Engineer: The target is guanine deaminase from Actinomycetes: MGSPPEGRVKSGTAGYGRTMIVSAPTTADLPYLRRCVDLARAALDEGDEPFGSLLVHEGVIVFEDRNRVSGGDATRHPEFEIARWAAEHLTPAQRAAALTYTSGEHCAMCSAAHAWVGLGRIAYAGSTEQLVAWHAAWGLAPSPVTPLPINAVAPGVPVAGPEPSLADELRALHARAAGVDA

The starting minibinder is: DDDENDLSEDEARELLEEAYREGADAGEDVIAADLIEDLQAYRKKKGKKGKPSDKELRILYAVYRRMKKEWAAR

A model of the two together, with the target as the first chain:
């Protein structure tokens, strides 16, 4: 549904896009996004991939995790663990009200899990588009998974990102993970 | 059957202190996940099914916010 062709606005279009499905992070998001980058650094320092994520309910960090793929299970993404934890511990209404923060935009697996369990808004520090561009610039092999943005997989999830003030730090973490000098 | 017999502030403090002690080396960002899991275990011991209510979580979070300020002042 769109605006009338002649510029007349239908009442139902006032909230399209309510462009708020994809938005810039707010000042309130930033401390949580910085925490996610710190978790990503901790993962990298321990030999995992540099990704970290957390879940907030009513202003409280109720769960956080970081990438743990070095143990041989490449699905051990923090965003996936958040979805599994939320399904186990929160009611559907609590999940819908919870806010997810992450250092890197959810991949297709994690986006699907997020949507299936009914979790709410996601804010991410680094986008899939940024990571794809960095990997391409460094000559890295493509991922076995199509690098879809969250809303290509889960169109109804409100998202915010990327956060420009964290971009250089994130790029440096991912360059380190890839074994490249940036 | 007694959903009104929810988490007391004293019980929340006890759960929080135990979880904080276990994660204290991590510093100011003690997360509430262990408390919620402990609360679910406590509810199971009482014969209650399902996940914690919003009322129980509001009590837990209120005590958690207060104790974070206390820990930060130490």
């Amino acid at each position: 549904m769109g605006s009338p062709p002649e510029g007349r606005v239908k009442s139902g279009t006032a909230g399209y896009g309510r462009t708020m499905i994809v938005s810039a992070p707010t000042t309130a998001d930033l401390p949580y996004l910085r925490r996610c980058v710190d978790l990503a650094r901790a993962a990298l320092d321990e030999g995992d991939e540099p990704f970290g994520s957390l879940l907030v309910h009513e202003g409280v960090i109720v769960f956080e995790d970081r990438n743990r793929v070095s143990g041989g299970d490449a699905t051990r993404h923090p965003e996936f663990e958040i979805a599994r934890w939320a399904a186990e511990h929160l009611t559907p209404a609590q999940r819908a009200a919870a806010l997810t923060y992450t250092s890197g935009e959810h991949c297709a697996m994690c986006s699907a899990a997020h949507a299936w369990v009914g979790l709410g808004r996601i804010a991410y520090a680094g986008s899939t588009e940024q990571l794809v561009a960095w990997h391409a610039a460094w000559g890295l092999a493509p991922s076995p998974v199509t690098p879809l943005p969250i809303n290509a997989v889960a169109p109804g999830v409100p998202v915010a990102g990327p956060e420009p003030s964290l971009a250089d730090e994130l790029r440096a973490l991912h360059a380190r993970a890839a074994g490249v000098d940036a | 059957d007694d959903d009104e017999n929810d988490l007391s502030e004293d019980e929340a403090r006890e759960l929080l202190e135990e979880a904080y002690r276990e994660g204290a080396d991590a510093g100011e960002d003690v997360i509430a996940a262990d408390l919620i899991e402990d609360l679910q275990a406590y509810r199971k011991k009482k014969g209650k099914k399902g996940k914690p209510s919003d009322k129980e979580l509001r009590i837990l979070y209120a005590v958690y916010r207060r104790m974070k300020k206390e820990w930060a002042a130490r």

Analyst: All structures and binding effects discussed here are computational predictions rather than laboratory measurements.

Engineer: The first variant is D29E/Q40N/K51H. What do those binder residues touch, and what happens?

Analyst: Asp29, in a loop, has no lasting contact, and Gln40, in helix 2, grazes the target's Glu88 and His89. Lys51, in another loop, hydrogen-bonds to the target's Ala87 backbone and lies against Glu88 through Thr91, near the like-charged Arg95. Predicted affinity is about unchanged, so the starting design remains the reference, the best so far. On the target, Glu29 brushes Arg35, Asn40 brushes His89, and His51 rests on His89, Leu90 and Thr91. Losing the hydrogen bond may offset relief from charge repulsion, but the substitutions cannot be judged separately.

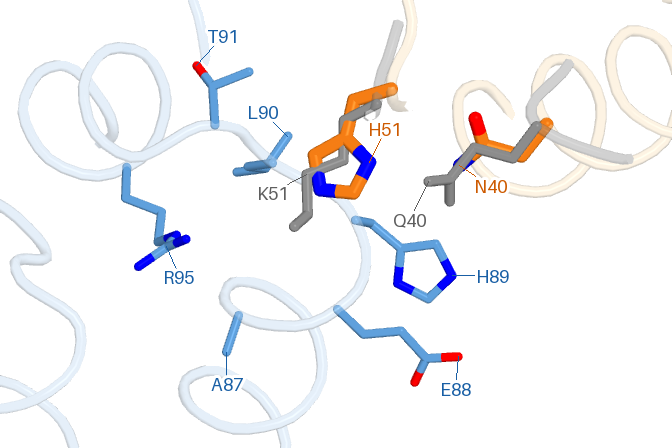
K51H and Q40N near target residues Ala87 to Thr91 and Arg95, with old side chains gray, new ones orange and the target's residues blue. The close-ups each come from a single predicted structure, whose polar contacts are dashed; only those that persist from model to model count as bonds in the text.

Engineer: What about I31T, in the loop before helix 2?

Analyst: Ile31 leans on the target's Glu64. The substitution is predicted to improve binding greatly, and the variant becomes the reference. Thr31 makes no persistent contact, while the binder's Gln40 gains a hydrogen bond to the target's Glu88 backbone. Perhaps removing a greasy side chain from beside a carboxylate lets helix 2 settle better.

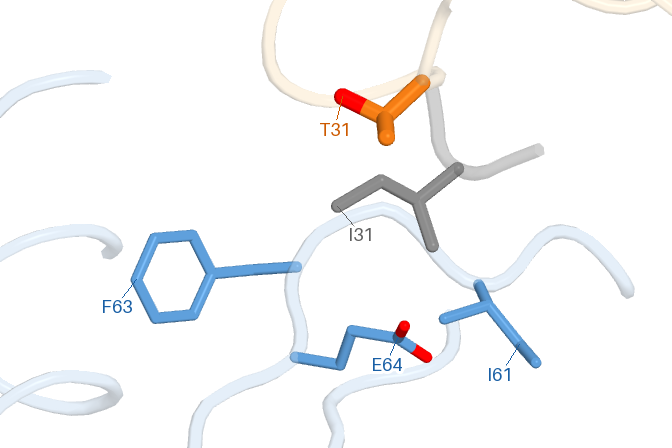
I31T with target residues Ile61, Phe63 and Glu64.

Engineer: How does D54N fare in helix 3?

Analyst: Asp54 hydrogen-bonds to the target's Gln94 and sits near its Glu58, another negative charge. The calculation strongly disfavors the substitution, and the reference stands. No reliable binding pose emerges. Removing the repulsion might look helpful, but asparagine replaces an acceptor oxygen with a donor group, which may spoil the bond to Gln94.

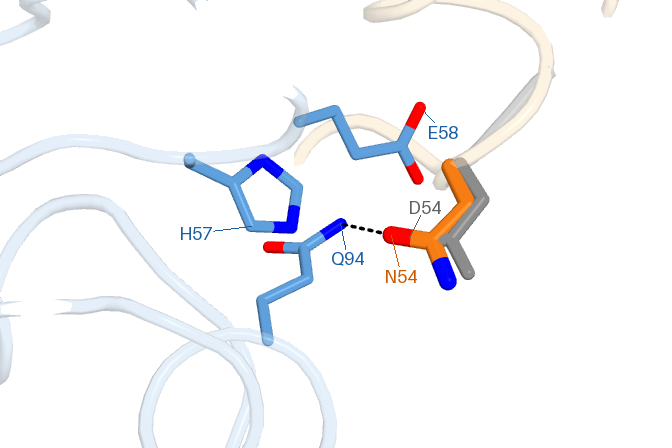
D54N with target residues His57, Glu58 and Gln94.

Engineer: And Y61D, in the same helix?

Analyst: Tyr61 hydrogen-bonds to the target's His57 and lies across His57, Glu58, Val60 and Val62. Predicted affinity is far lower, so the substitution is dropped. The binder can no longer be placed with confidence. Aspartate probably cannot cover the valines as a ring does, and it brings negative charge toward Glu58.

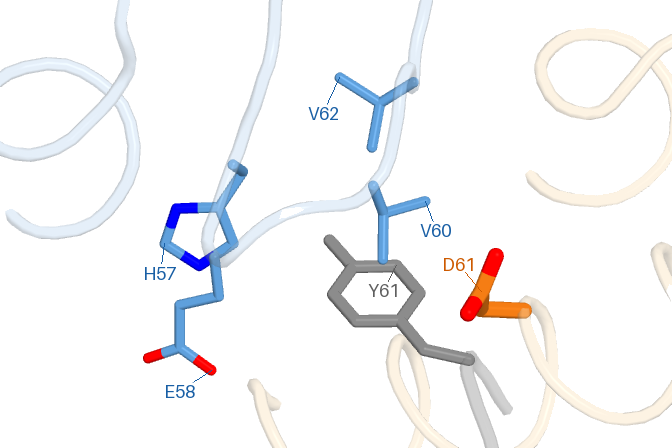
Y61D with target residues His57, Glu58, Val60 and Val62.

Engineer: What does A32I do at the start of helix 2?

Analyst: In the reference, Ala32 only skims the target's strand at Val60, Ile61 and Val62. This variant outperforms it in silico by a wide margin and takes its place. Ile32 packs against Val60 and Val62, suggesting that a larger nonpolar side chain buries surface that alanine leaves open. The gain comes even though the binder's Tyr61 stops packing against the target's His57 and Glu58, and its Arg65 loses a hydrogen bond to the Glu58 backbone.

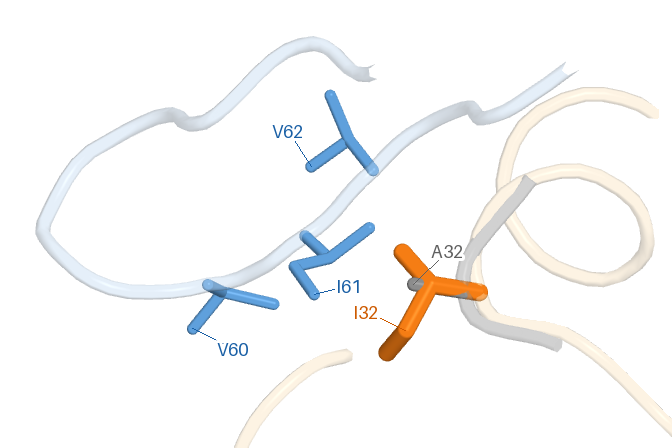
A32I with target residues Val60, Ile61 and Val62.

Engineer: How about Y61S?

Analyst: Tyr61 still bonds to the target's His57 and covers Val60 and Val62. Serine is predicted to destabilize the complex severely, and the reference keeps tyrosine. The variant has no trustworthy pose. Since serine is neutral, charge alone is unlikely to explain the aspartate result. Both lack the ring and the reach that probably let tyrosine cover the valines while bonding to His57.

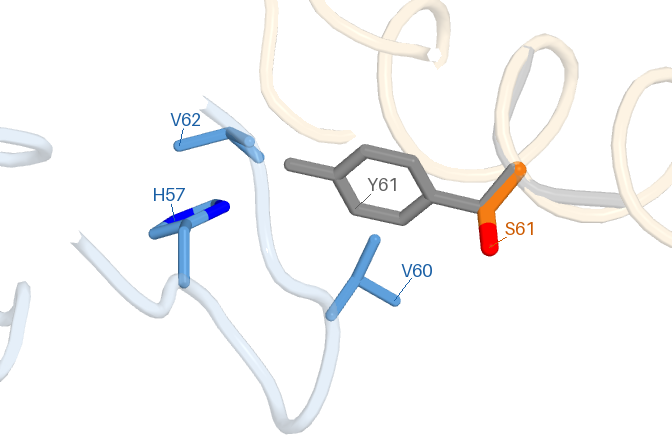
Y61S overlaid on the reference pose, with target residues His57, Val60 and Val62.

Engineer: Next is I32V/Q40N/K51P. What is being replaced?

Analyst: Ile32 sits on the target's Val60 and Val62. Gln40 hydrogen-bonds to the target's Glu88 backbone and to His89, which it also lies against. Lys51 bonds to the target's Ala87 backbone and touches Glu88, His89 and Leu90, still near Arg95. Together the substitutions are predicted to improve binding, and all are carried forward. Val32 keeps the valine contacts, Asn40 rests on His89 and bonds to its backbone, and Pro51 nestles against His89, Leu90 and Thr91. Proline may stiffen the loop while removing charge repulsion, though no single substitution can take the credit.

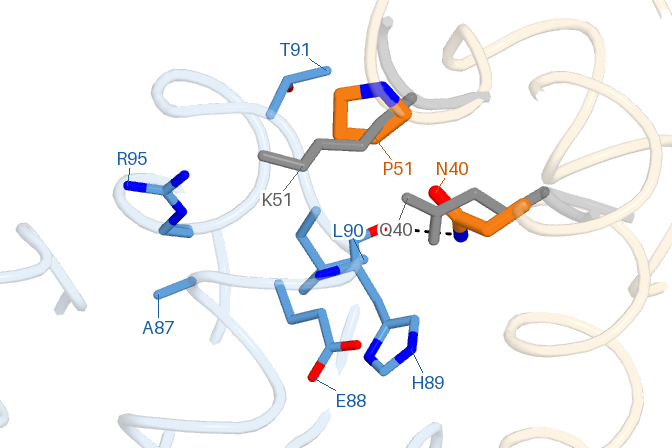
K51P and Q40N with target residues Ala87 to Thr91 and Arg95.

Engineer: What happens with E14A in helix 1?

Analyst: Glu14 has no regular contact with the target. The calculation is essentially indifferent, so the reference stays. Ala14 makes no contact either, as expected for a position away from the interface.

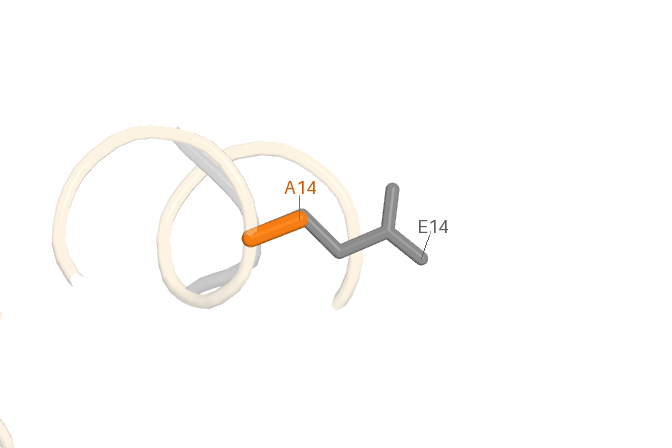
E14A, with no target residue close enough to be drawn.

Engineer: And L57V in helix 3?

Analyst: The binder's Leu57 packs against the target's Gln94. Valine is predicted to impair binding sharply and is not kept. No dependable pose is found. Being shorter and branched close to the backbone, valine may both fall short of Gln94 and sit less comfortably in a helix.

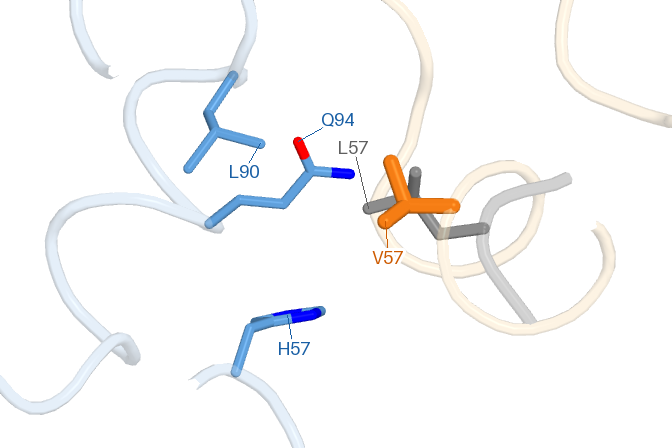
L57V overlaid on the reference pose, with target residues His57, Leu90 and Gln94.

Engineer: What about L57F, replacing that same leucine against Gln94?

Analyst: It underperforms in silico, though less severely than valine, and leucine stays. Phe57 reaches the target's His57 and Leu90 as well as Gln94. However, the binder's Ala33 loses contact with the target's Trp85, and Asn40 loses its bond to the His89 backbone. The bulky ring seems to gain local contact at the cost of shifting helix 2.

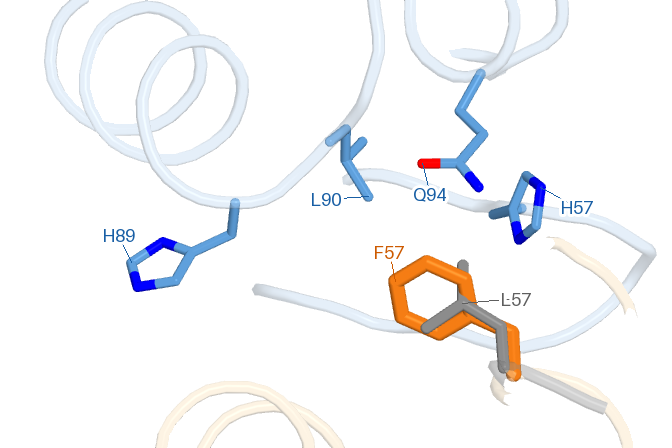
L57F with target residues His57, His89, Leu90 and Gln94.

Engineer: How does E37P do in helix 2?

Analyst: Glu37 hydrogen-bonds to the target's Trp85 and lies against His89. Predicted affinity falls steeply, leaving the reference unchanged. The prediction yields no convincing pose. Proline cannot make that side-chain bond, and it probably also distorts the helix, since it has no backbone amide hydrogen.

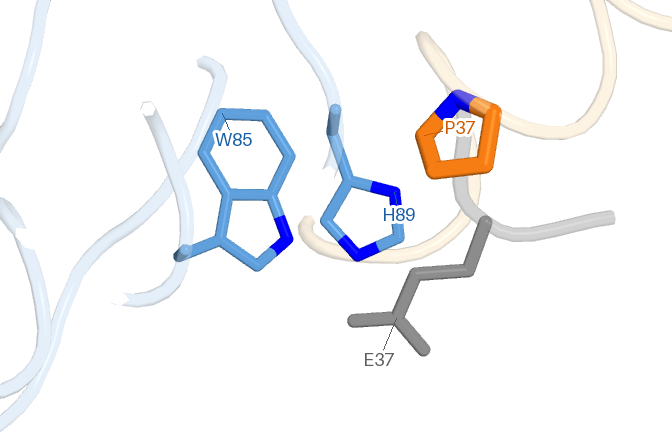
E37P with target residues Trp85 and His89.

Engineer: And P51L in the loop?

Analyst: Pro51 rests on the target's His89, Leu90 and Thr91. Leucine is heavily disfavored by the calculation, so proline is retained. Leu51 touches the same residues, and the binder's Arg58 gains contact with the target's Glu58, but Asn40 loses both its bond and its packing with His89. Nonpolar contact alone appears insufficient. Proline's compact, rigid shape may help keep Asn40 in position.

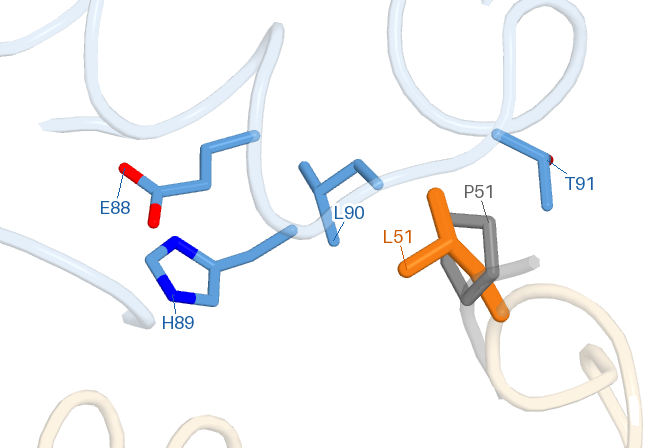
P51L with target residues Glu88, His89, Leu90 and Thr91.

Engineer: What does S53L do, just along that loop?

Analyst: Ser53 only brushes the target's Gln94. Predicted affinity stays about level, and the substitution is not adopted. Leu53 makes similarly faint contact, so its extra bulk apparently finds little to bury. The binder's Asn40 stops packing against the target's His89, with no evident cost.

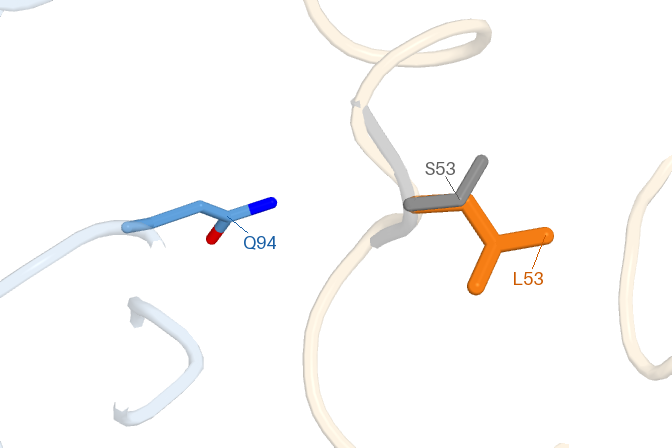
S53L with target residue Gln94.

Engineer: How about L57D?

Analyst: This again replaces the leucine resting on the target's Gln94. It is predicted to destabilize the complex greatly, so the reference holds. The binder has no well-defined placement. Aspartate probably removes nonpolar packing and puts a charge where shedding water is costly. Alongside valine and phenylalanine, this suggests that both shape and nonpolar character matter here.

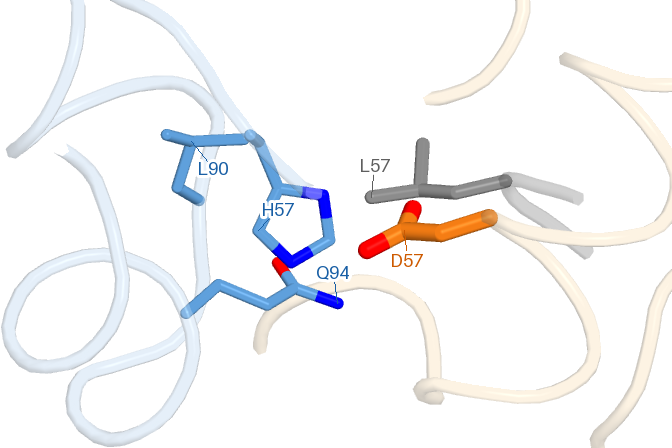
L57D overlaid on the reference pose, with target residues His57, Leu90 and Gln94.

Engineer: And E37I?

Analyst: Glu37 supplies the hydrogen bond to the target's Trp85 and contact with His89. The variant badly underperforms in silico and is set aside. Ile37 keeps the His89 contact but cannot bond to Trp85. The binder's Asn40 also stops packing on His89, while its Arg58 gains contact with the target's Glu58. Isoleucine and proline both remove the Trp85 bond, which suggests that it matters beyond any damage proline does to the helix.

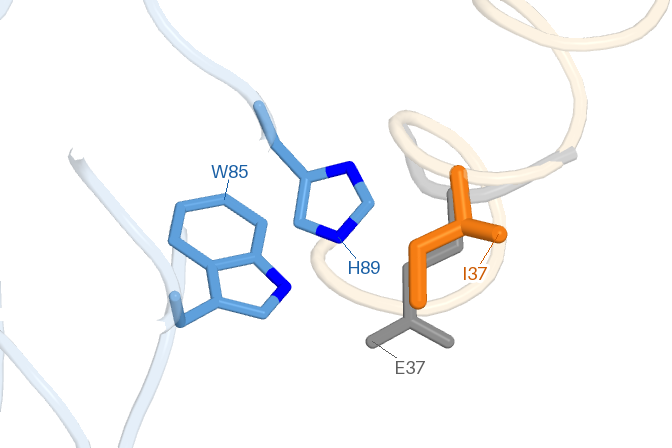
E37I with target residues Trp85 and His89.

Engineer: Which design is best overall?

Analyst: The one carrying I31T/A32V/Q40N/K51P relative to the start. Its predicted affinity is far higher, and its interface is modelled with confidence.

Its sequence is: DDDENDLSEDEARELLEEAYREGADAGEDVTVADLIEDLNAYRKKKGKKGPPSDKELRILYAVYRRMKKEWAAR

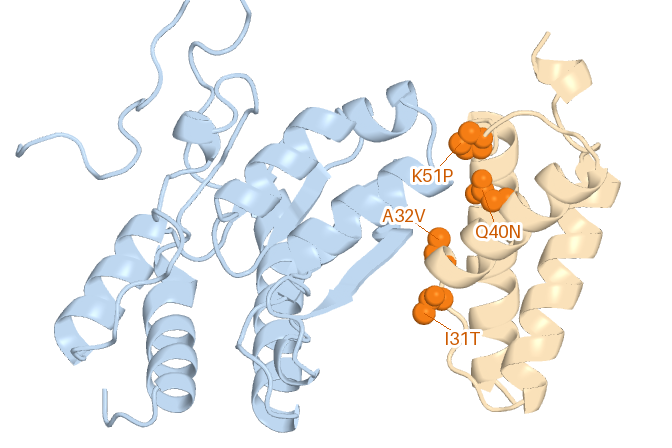
The whole final complex, with the target pale blue, the binder pale orange and side chains that differ from the start as orange spheres.

Engineer: So what does this target want from a binder?

Analyst: The predictions favor nonpolar cover for the target's Val60 and Val62, edged with specific hydrogen bonds. In the binder's helix 2, that means valine or isoleucine at 32, and Glu37 bonding to the target's Trp85. Ala33 makes a backbone hydrogen bond with the target's Val62, and Ile36 packs on Val62 and Trp85, though neither is varied here. Threonine is preferred to isoleucine at 31. Asn40 and compact Pro51, favored as part of a combination, meet the target's His89 to Thr91 stretch.

The target's Gln94 is held by the binder's Pro52 backbone, Asp54 and the medium-sized, nonpolar Leu57. The binder's Tyr61 offers a ring to the valines and a hydrogen bond to the target's His57, while its Arg58 forms a salt bridge with the target's Glu58.

The calculations argue against small polar residues at binder position 61, asparagine at 54, leucine at 51, proline or isoleucine at 37, and shorter, bulkier or acidic replacements at 57. The substitutions at 14 and 53, where the binder makes little or no contact, offer no predicted gain.